Substitutions in a minibinder against DNA topoisomerase 3

The target is DNA topoisomerase 3 from Bacteroidota, possibly just one domain of it.

Target sequence: MKTVIIAEKPSVAREIASVVGATNKEDGFLHGNNYMVTWALGHLIQLAMPEEYGFAGFIRENLPIIPEVFKLIPRQVRDGKEYKPDGGALRQLKIIKHVFDSCDRIIVATDAGREGELIFRYIYP

Starting binder: SGLSEEEREAALKRFQKAARENHEEVDKLILQAFIYLMAVRVEMRRTGKPDIEAMREAVARYVRMKIREELPHLSEEEQDYIVALITNEVMKLA

Here is the predicted structure of the unmutated complex.
């Protein structure tokens, strides 16, 4: 049985990984002792405003429902006067999807207030 | 369902303004909703009862809780509209 733990940031993930014995380092996660510990960089996904709809392959003709007013896109970073997907965010999103698809159990260890570790642990015993 | 097109547009503009002004909190909300969707999908896979509408309802319930906390100035009908929009977009990420 493999348990995935997702933390809000890499430093918290490293602390958790130490506690659970997930000491083997890989790109974008730590593993060991039947745990995989990964992290959400706090800005992996962002809300696209109308002025950003040209990024990440979105185009208006692909919008099936009215009104089409915002989209979710990978984190963007400024490169001069244009925006490009954050390559680190793209890689981390792929890693998160991979570890979630390969696990039997998930523990959500984000520090988003009182919805943190305990609430999500009760949802997924 | 109780909102005119004009009311829906006004609610959306208020949400977009709040998102621009509080982008960290909105981005966190979105990321948590995506993480929650992925976790619900794993649980349904374990139980052998995958159901897209049940996943959508679970995500919508989570998003509603967060919208109530982050955007309390919206009316109930405005919140429901925004929740539906966010939930639809989160479902597309999976």
């Amino acid at each position: 049985m493999k348990t995935v733990i997702i933390a809000e940031k890499p430093s918290v993930a490293r602390e958790i990984a130490s506690v659970v014995g997930a000491t083997n380092k890989e790109d974008g996660f730590l593993h060991g002792n039947n745990y995989m510990v990964t992290w959400a960089l706090g800005h992996l996904i962002q809300l696209a405003m109308p002025e950003e709809y040209g990024f990440a392959g979105f185009i208006r003709e692909n919008l099936p429902i009215i009104p089409e007013v915002f989209k979710l896109i990978p984190r963007q970073v400024r490169d001069g006067k244009e925006y490009k997907p954050d390559g680190g965010a793209l890689r981390q999103l792929k890693i998160i999807k991979h570890v979630f698809d390969s696990c039997d159990r998930i523990i959500v260890a984000t520090d988003a207030g009182r919805e943190g570790e305990l609430i999500f642990r009760y949802i997924y015993p | 369902s109780g909102l005119s097109e004009e009311e829906r547009e006004a609610a959306l503009k208020r949400f977009q303004k709040a998102a621009r002004e509080n982008h960290e909190e909105v981005d966190k909300l979105i990321l948590q909703a995506f993480i929650y969707l992925m976790a619900v999908r794993v649980e349904m896979r374990r139980t052998g009862k995958p159901d897209i509408e049940a996943m959508r309802e679970a995500v919508a319930r989570y998003v509603r809780m967060k919208i109530r906390e982050e955007l309390p100035h919206l009316s109930e009908e405005e919140q429901d509209y925004i929740v539906a929009l966010i939930t639809n977009e989160v479902m597309k990420l999976a």

Every structure and every effect on binding described here is calculated, and none has been measured.

1. Problem: The starting binder is our template, the design to beat. Its Q16 lies against target M49, L31 against target A40 and L44, and L85 against target F70. What does Q16R+L31M+L85E do? Solution: It gives a predicted gain and becomes the template. R16 stretches along target L47, M49 and P50 and hydrogen-bonds to the backbone of A48 and V69, while M31 and E85 keep their predecessors' partners. Arginine's reach is a plausible cause, though the substitutions are not separated here.

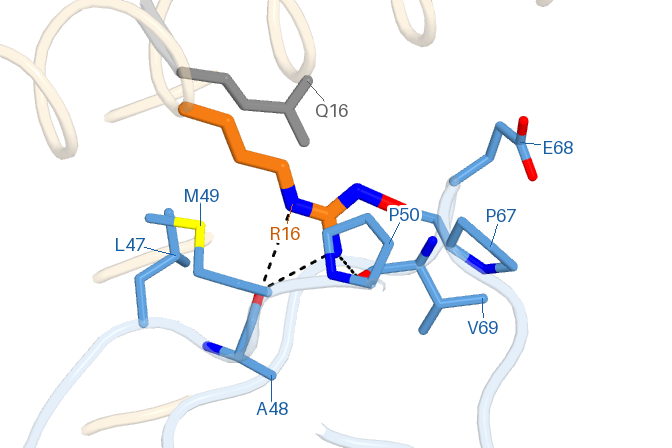
Q16R beside target L47 to P50 and P67 to V69, with the old side chain gray, the new one orange and target residues blue. Only one of the repeated predictions is pictured each time, with dashes for its possible hydrogen bonds; the discussion ignores those that don't recur across predictions.

2. Problem: Binder A19 only grazes target L47 and M49, D27 rests on target H43, and M31 on target A40 and L44. How does A19V+D27Q+M31D fare? Solution: This candidate underperforms in silico, so the template stays. V19 meets target M49, V69 and F70, Q27 bonds to the backbone of target I45 and L47, and D31 touches only target H43. Binder L12, however, leaves target V69 and F70, so the new contacts may come at the expense of old ones.

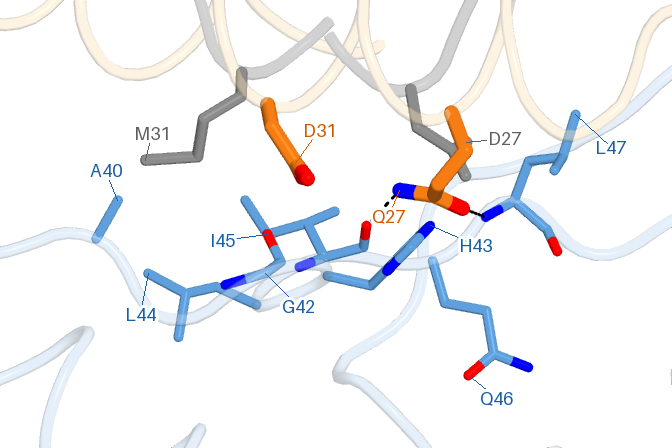
M31D and D27Q near target A40 and G42 to L47.

3. Problem: In helix 2, binder I30 contacts target I45, Q46 and L72, and R41 forms a salt bridge with target D101. Binder E69 has no lasting partner. What follows from I30V+R41N+E69Y? Solution: A large predicted loss follows. The shorter V30 gives up target Q46, the neutral N41 loses the salt bridge, and Y69 finds no partner. Either helix 2 substitution could account for much of the cost.

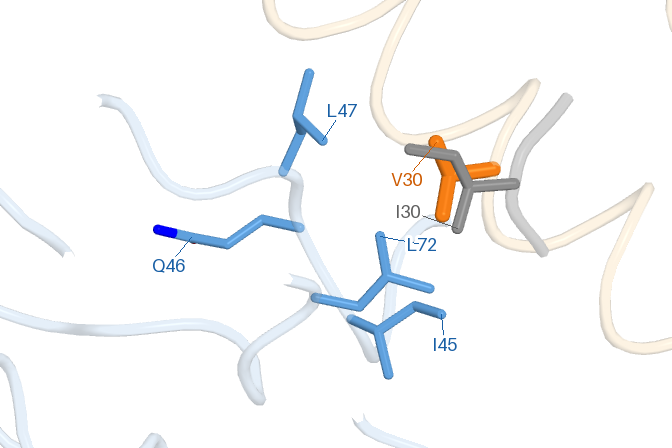
I30V with target I45, Q46, L47 and L72.

4. Problem: Binder F15 sits against target L47 and F70, V42 nestles among target F100, C103, R105 and I106, and Y62 makes no consistent contact. Does F15L+V42N+Y62I help? Solution: The candidate is expected to be a much weaker binder. L15 keeps the same partners and I62 remains unengaged. N42 bonds to the backbone of target C103 and still touches I106, but leaves F100 and R105, while binder R45 loses its own bond to that backbone. A polar amide may suit this largely hydrophobic site poorly, although it is not tested alone.

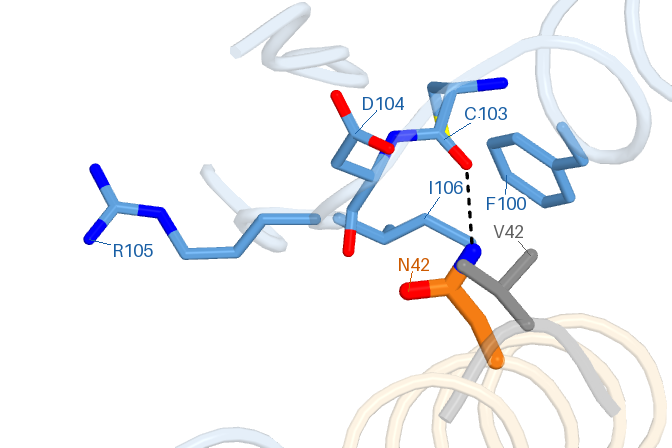
V42N with target F100 and C103 to I106.

5. Problem: Binder A19, in helix 1, just brushes target L47 and M49. What does A19V do by itself? Solution: It is predicted to destabilize the complex. V19 gains contact with target M49, but binder E9 and L12 leave target E68, and R16 loses its bond to the backbone of target A48. The branched side chain probably nudges helix 1 out of its best position.

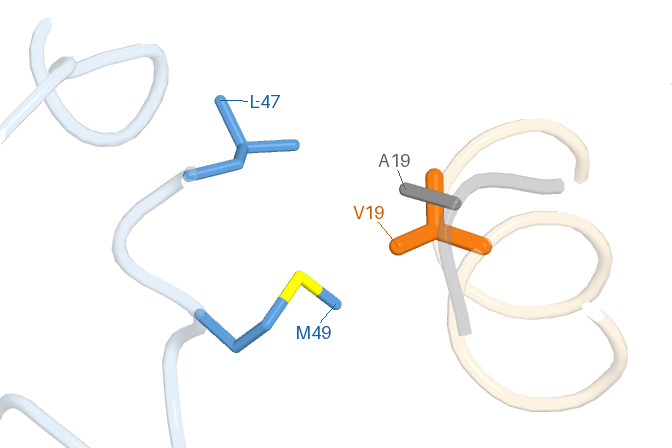
A19V next to target L47 and M49.

6. Problem: Binder M31 makes nonpolar contact with target A40 and L44. What about M31D alone? Solution: The result is a large predicted gain, and this candidate becomes the template. D31 lies against target H43 and L44 and hydrogen-bonds to the backbone of H43, L44 and I45. Its carboxylate probably accepts bonds from backbone NH groups, which neither leucine nor methionine can do in this way. Candidate 2 carries the same aspartate without these bonds, so accompanying substitutions can mask a useful one.

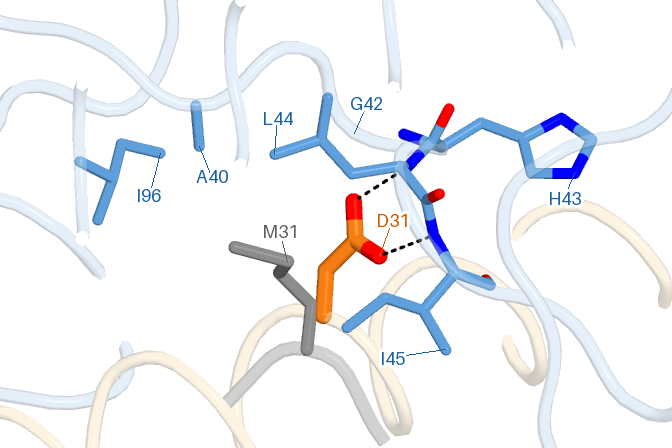
M31D with target A40, G42 to I45 and I96.

7. Problem: In this template, binder V40 leans on target F120. Is V40A an improvement? Solution: It brings a predicted loss. A40 hardly reaches target F120, binder Y36 loses a bond to that residue's backbone, and binder M44 parts from target Y124. Binder A39 picks up F120, but apparently cannot replace valine's hydrophobic bulk.

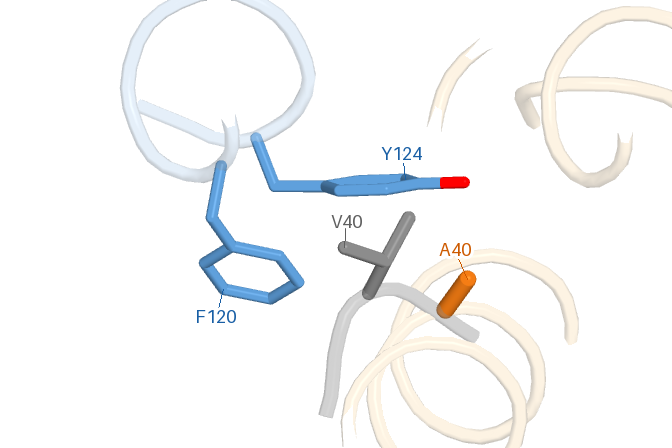
V40A near target F120 and Y124.

8. Problem: Binder R16 now runs along target L47, M49 and P50, bonds to the backbone of A48, P67 and V69, and pairs with E68. How does R16L compare? Solution: It underperforms in silico by a wide margin. L16 merely skims target L47 and M49, and the hydrogen bonds and salt bridge disappear. Despite its nonpolar neighbors, this position seems to need arginine's length and its charged, hydrogen-donating tip.

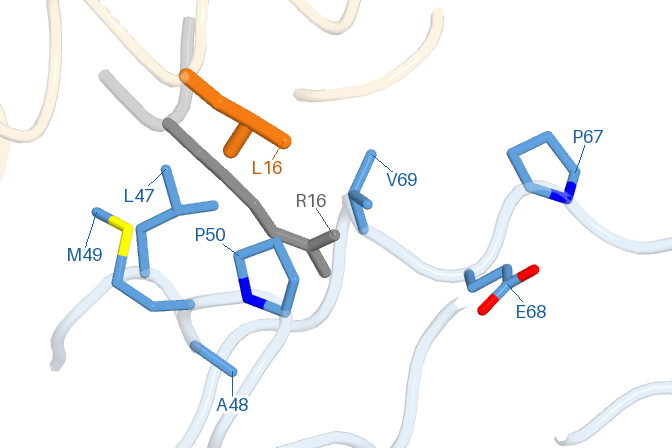
R16L with target L47 to P50 and P67 to V69.

9. Problem: Binder E89, in helix 4, touches target K71 and L72 and bonds to the L72 backbone. Binder H23 and K92 have no regular partners. What comes of H23K+E89G+K92E? Solution: The candidate is predicted to stabilize the complex and takes over as the template. E92 forms a salt bridge with target K71, and binder L93 regains target L72. G89 makes little contact and K23 none that lasts. Replacing a positive charge with a negative one near target K71 is a likely benefit, though no substitution is isolated.

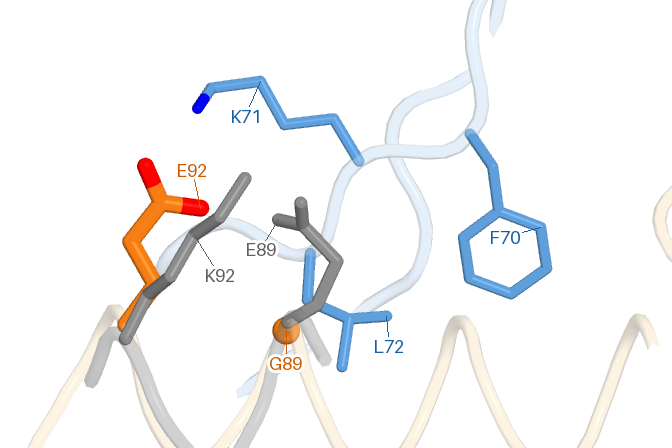
E89G and K92E beside target F70, K71 and L72.

10. Problem: Binder R20 lies across target M49 and forms a salt bridge with target E51. What is the effect of R20N? Solution: We expect a weaker binder. N20 scarcely reaches target M49 and the salt bridge is gone, which a new contact between binder K13 and target E68 does not offset. Asparagine appears to lack both the length and the charge this site favors.

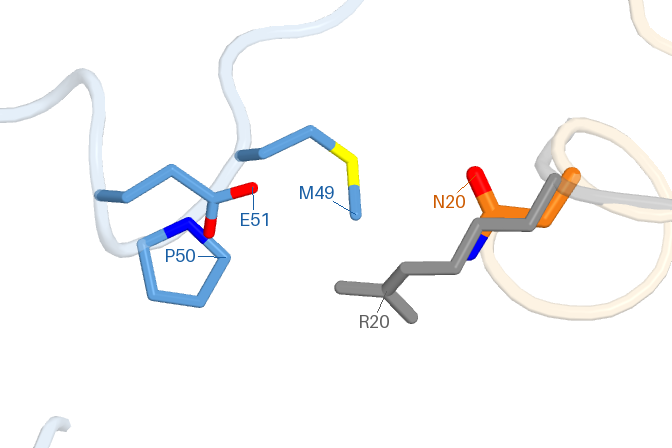
R20N with target M49, P50 and E51.

11. Problem: Binder Y36 rests on target G116, A39 rests on target I106, and E43 lightly touches that same isoleucine. Where does Y36F+A39E+E43K lead? Solution: It leads to a large predicted loss. F36 and K43 hold no partner, while E39 stays against target I106. Farther off, binder L12 and F15 lose target F70, and F15 also loses L47. Pressing a carboxylate against a hydrophobic residue may be the main fault, but the other substitutions could contribute.

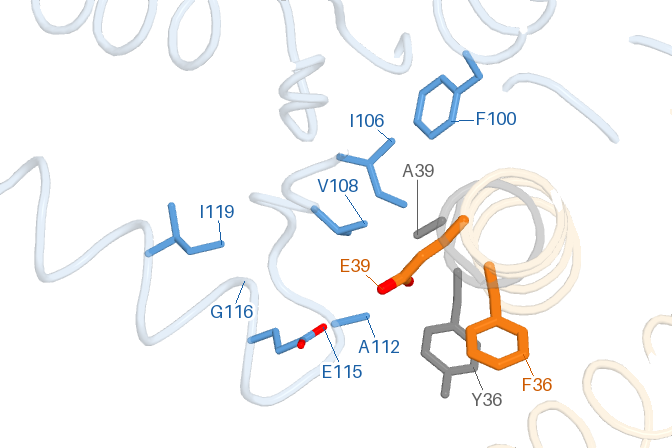
A39E and Y36F near target F100, I106, V108, A112, E115, G116 and I119.

12. Problem: Binder K13 and Y81 are in marginal contact with target E68 and F70, respectively, and E92 pairs with target K71. How does K13R+Y81G+E92T perform? Solution: It underperforms severely in silico, and no reliable bound arrangement emerges, so new contacts cannot be read. Threonine cannot form the salt bridge, and glycine may loosen helix 4, but both explanations are conjecture.

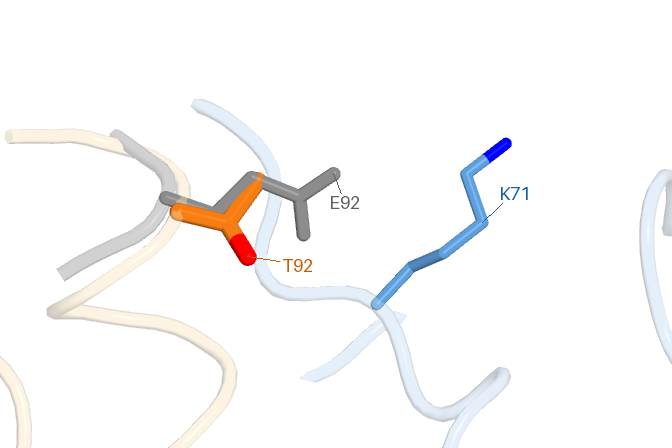
E92T and target K71.

13. Problem: Binder R20 engages target M49 and E51, D27 is at the fringe of target H43, I45 and Q46, and M44 has no persistent contact. What happens with the nonpolar set R20F+D27M+M44L? Solution: It is predicted to destabilize the complex greatly. The binder settles differently, with F20 on target L47, M49 and P67, M27 on target Q46, and L44 on target I123. The salt bridge to target E51 is lost, and binder L12 and F15 leave target F70. The added hydrophobic contacts seem a poor exchange for the original fit.

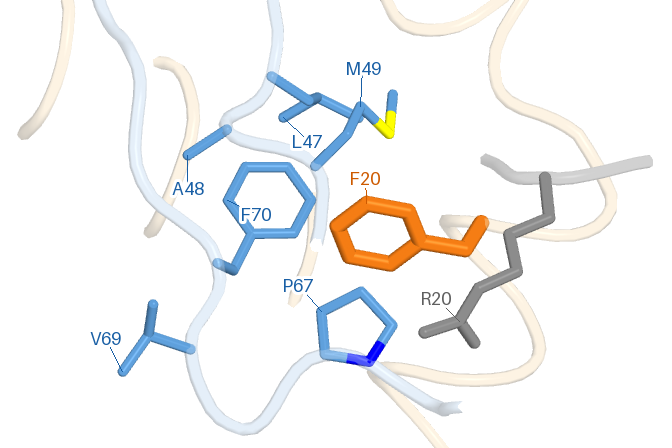
R20F with target L47 to M49, P67, V69 and F70, the old binder superimposed on the new pose.

14. Problem: Binder R16 holds target L47 to P50, E68 and V69, E85 touches target F70, and E92 pairs with target K71. What if R16Q+E85L+E92K restores the starting residues? Solution: A much weaker binder is expected. Q16 touches only target F70, L85 meets target L47 and F70, and K92 has no partner. Binder L12 and F15 again lose target F70. Given candidate 8, removing the arginine is probably costly, and the lost salt bridge at position 92 may add to that.

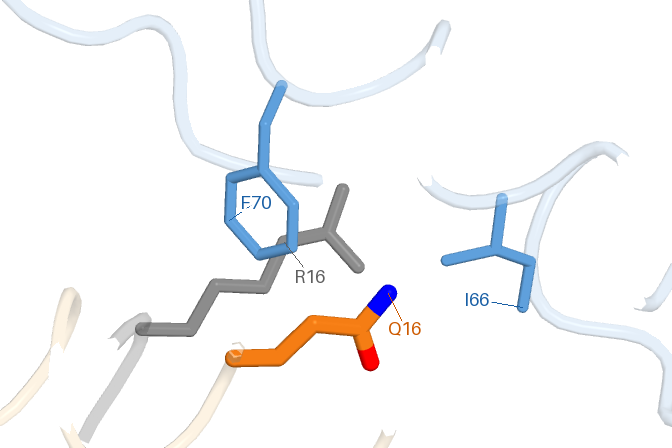
R16Q near target I66 and F70, with the old binder overlaid on the new pose.

15. Problem: Binder R20 pairs with target E51, K28 with target E8 and D111, and Q32 lies against target A112. What does R20E+K28D+Q32P produce? Solution: The predicted loss is large. E20 touches target M49 and P50, and D28 hydrogen-bonds to target H43, but their salt bridges are gone and P32 loses its contact. Both charge reversals put acids where the target is already acidic, and proline may also distort helix 2, so the blame cannot be divided.

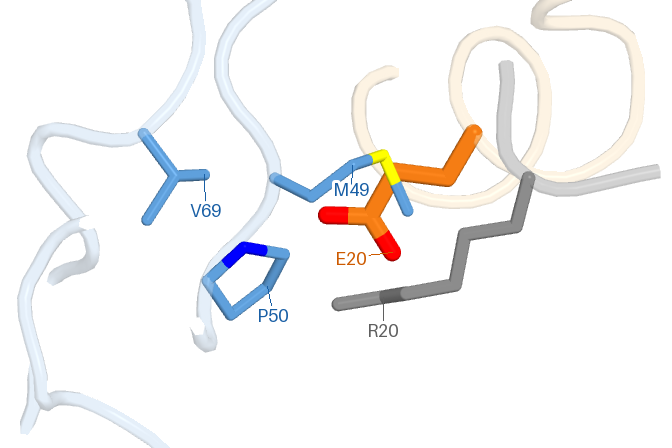
R20E with target M49, P50 and V69, the old binder fitted onto the new pose.

16. Problem: Binder Y36 contacts target G116, and R61 contacts target Y122. In this template, Y62 lies along target A112, E115 and I119 and hydrogen-bonds to E115. How does Y36L+R61K+Y62N fare? Solution: It falls far short of the template in silico. L36 and K61 lose their partners, N62 only brushes target T110 and I119, and the binder changes position. The smaller side chains probably cannot span the gap to this target helix.

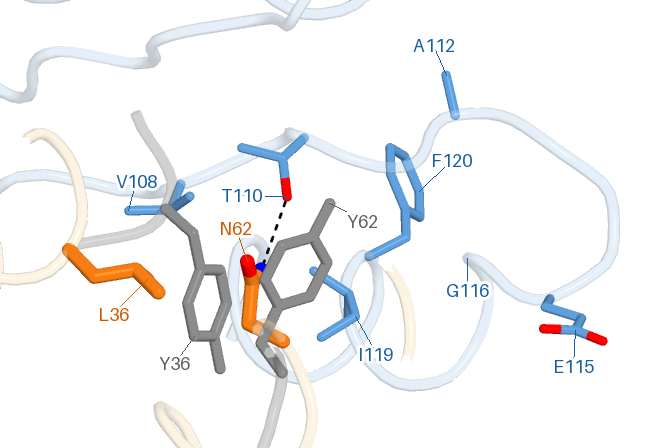
Y62N and Y36L near target V108, T110, A112, E115, G116, I119 and F120.

17. Problem: Binder I35, in the middle of helix 2, sits against I6 on a target strand. What does I35D do? Solution: It is predicted to destabilize the complex severely, and no trustworthy binding arrangement is found. The likely reason is a charge buried against a hydrophobic surface. Unlike D31, this aspartate may find no backbone donors to make up for the water it sheds.

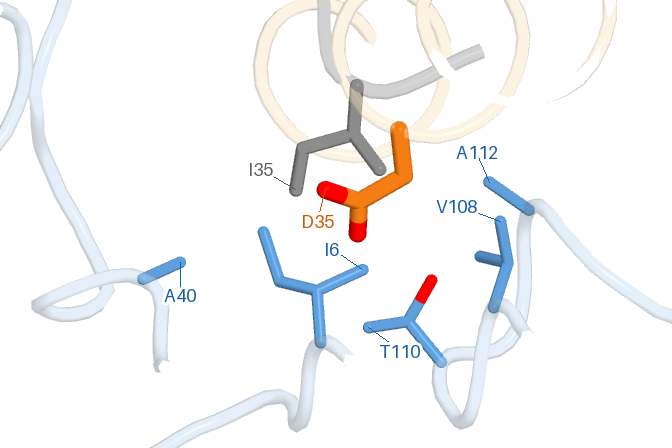
I35D near target I6, A40, V108, T110 and A112, with the variant placed on the template's pose.

The best design is candidate 9, which differs from the start by Q16R+H23K+L31D+L85E+E89G+K92E. It is expected to be a much stronger binder than the start, and its interface is modelled with confidence.

Final binder: SGLSEEEREAALKRFRKAARENKEEVDKLIDQAFIYLMAVRVEMRRTGKPDIEAMREAVARYVRMKIREELPHLSEEEQDYIVAEITNGVMELA

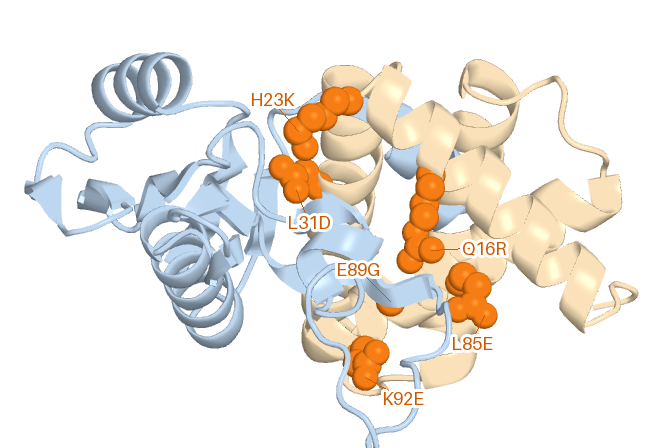
The whole final complex, with the target pale blue, the binder pale orange and side chains that differ from the start as orange spheres.

What does this target want from a binder? The predictions favor a largely hydrophobic face on helix 2, with binder I30, F34, I35, M38, A39 and V42 covering target I6, I45, L72, F100 and I106, and valine preferred to alanine at 40. Binder L12, F15, I82 and I86 surround target F70, and many poor candidates lose the L12 and F15 contacts.

They also favor well-placed polar groups. Single substitutions support aspartate at binder position 31 for the backbone of target H43 to I45, arginine at 16 for target E68 and the nearby backbone, and arginine at 20 for target M49 and E51. Combined substitutions give weaker support to lysine at 28 for target E8 and D111, glutamate at 92 for target K71, and tyrosines at 36 and 62 for the target helix around G116.

The predictions disfavor an acid at binder position 35, valine in place of alanine at 19, and shorter, uncharged replacements for R16 and R20. Less certainly, they disfavor polar residues at 39 and 42, acids at 20 and 28, and proline within helix 2.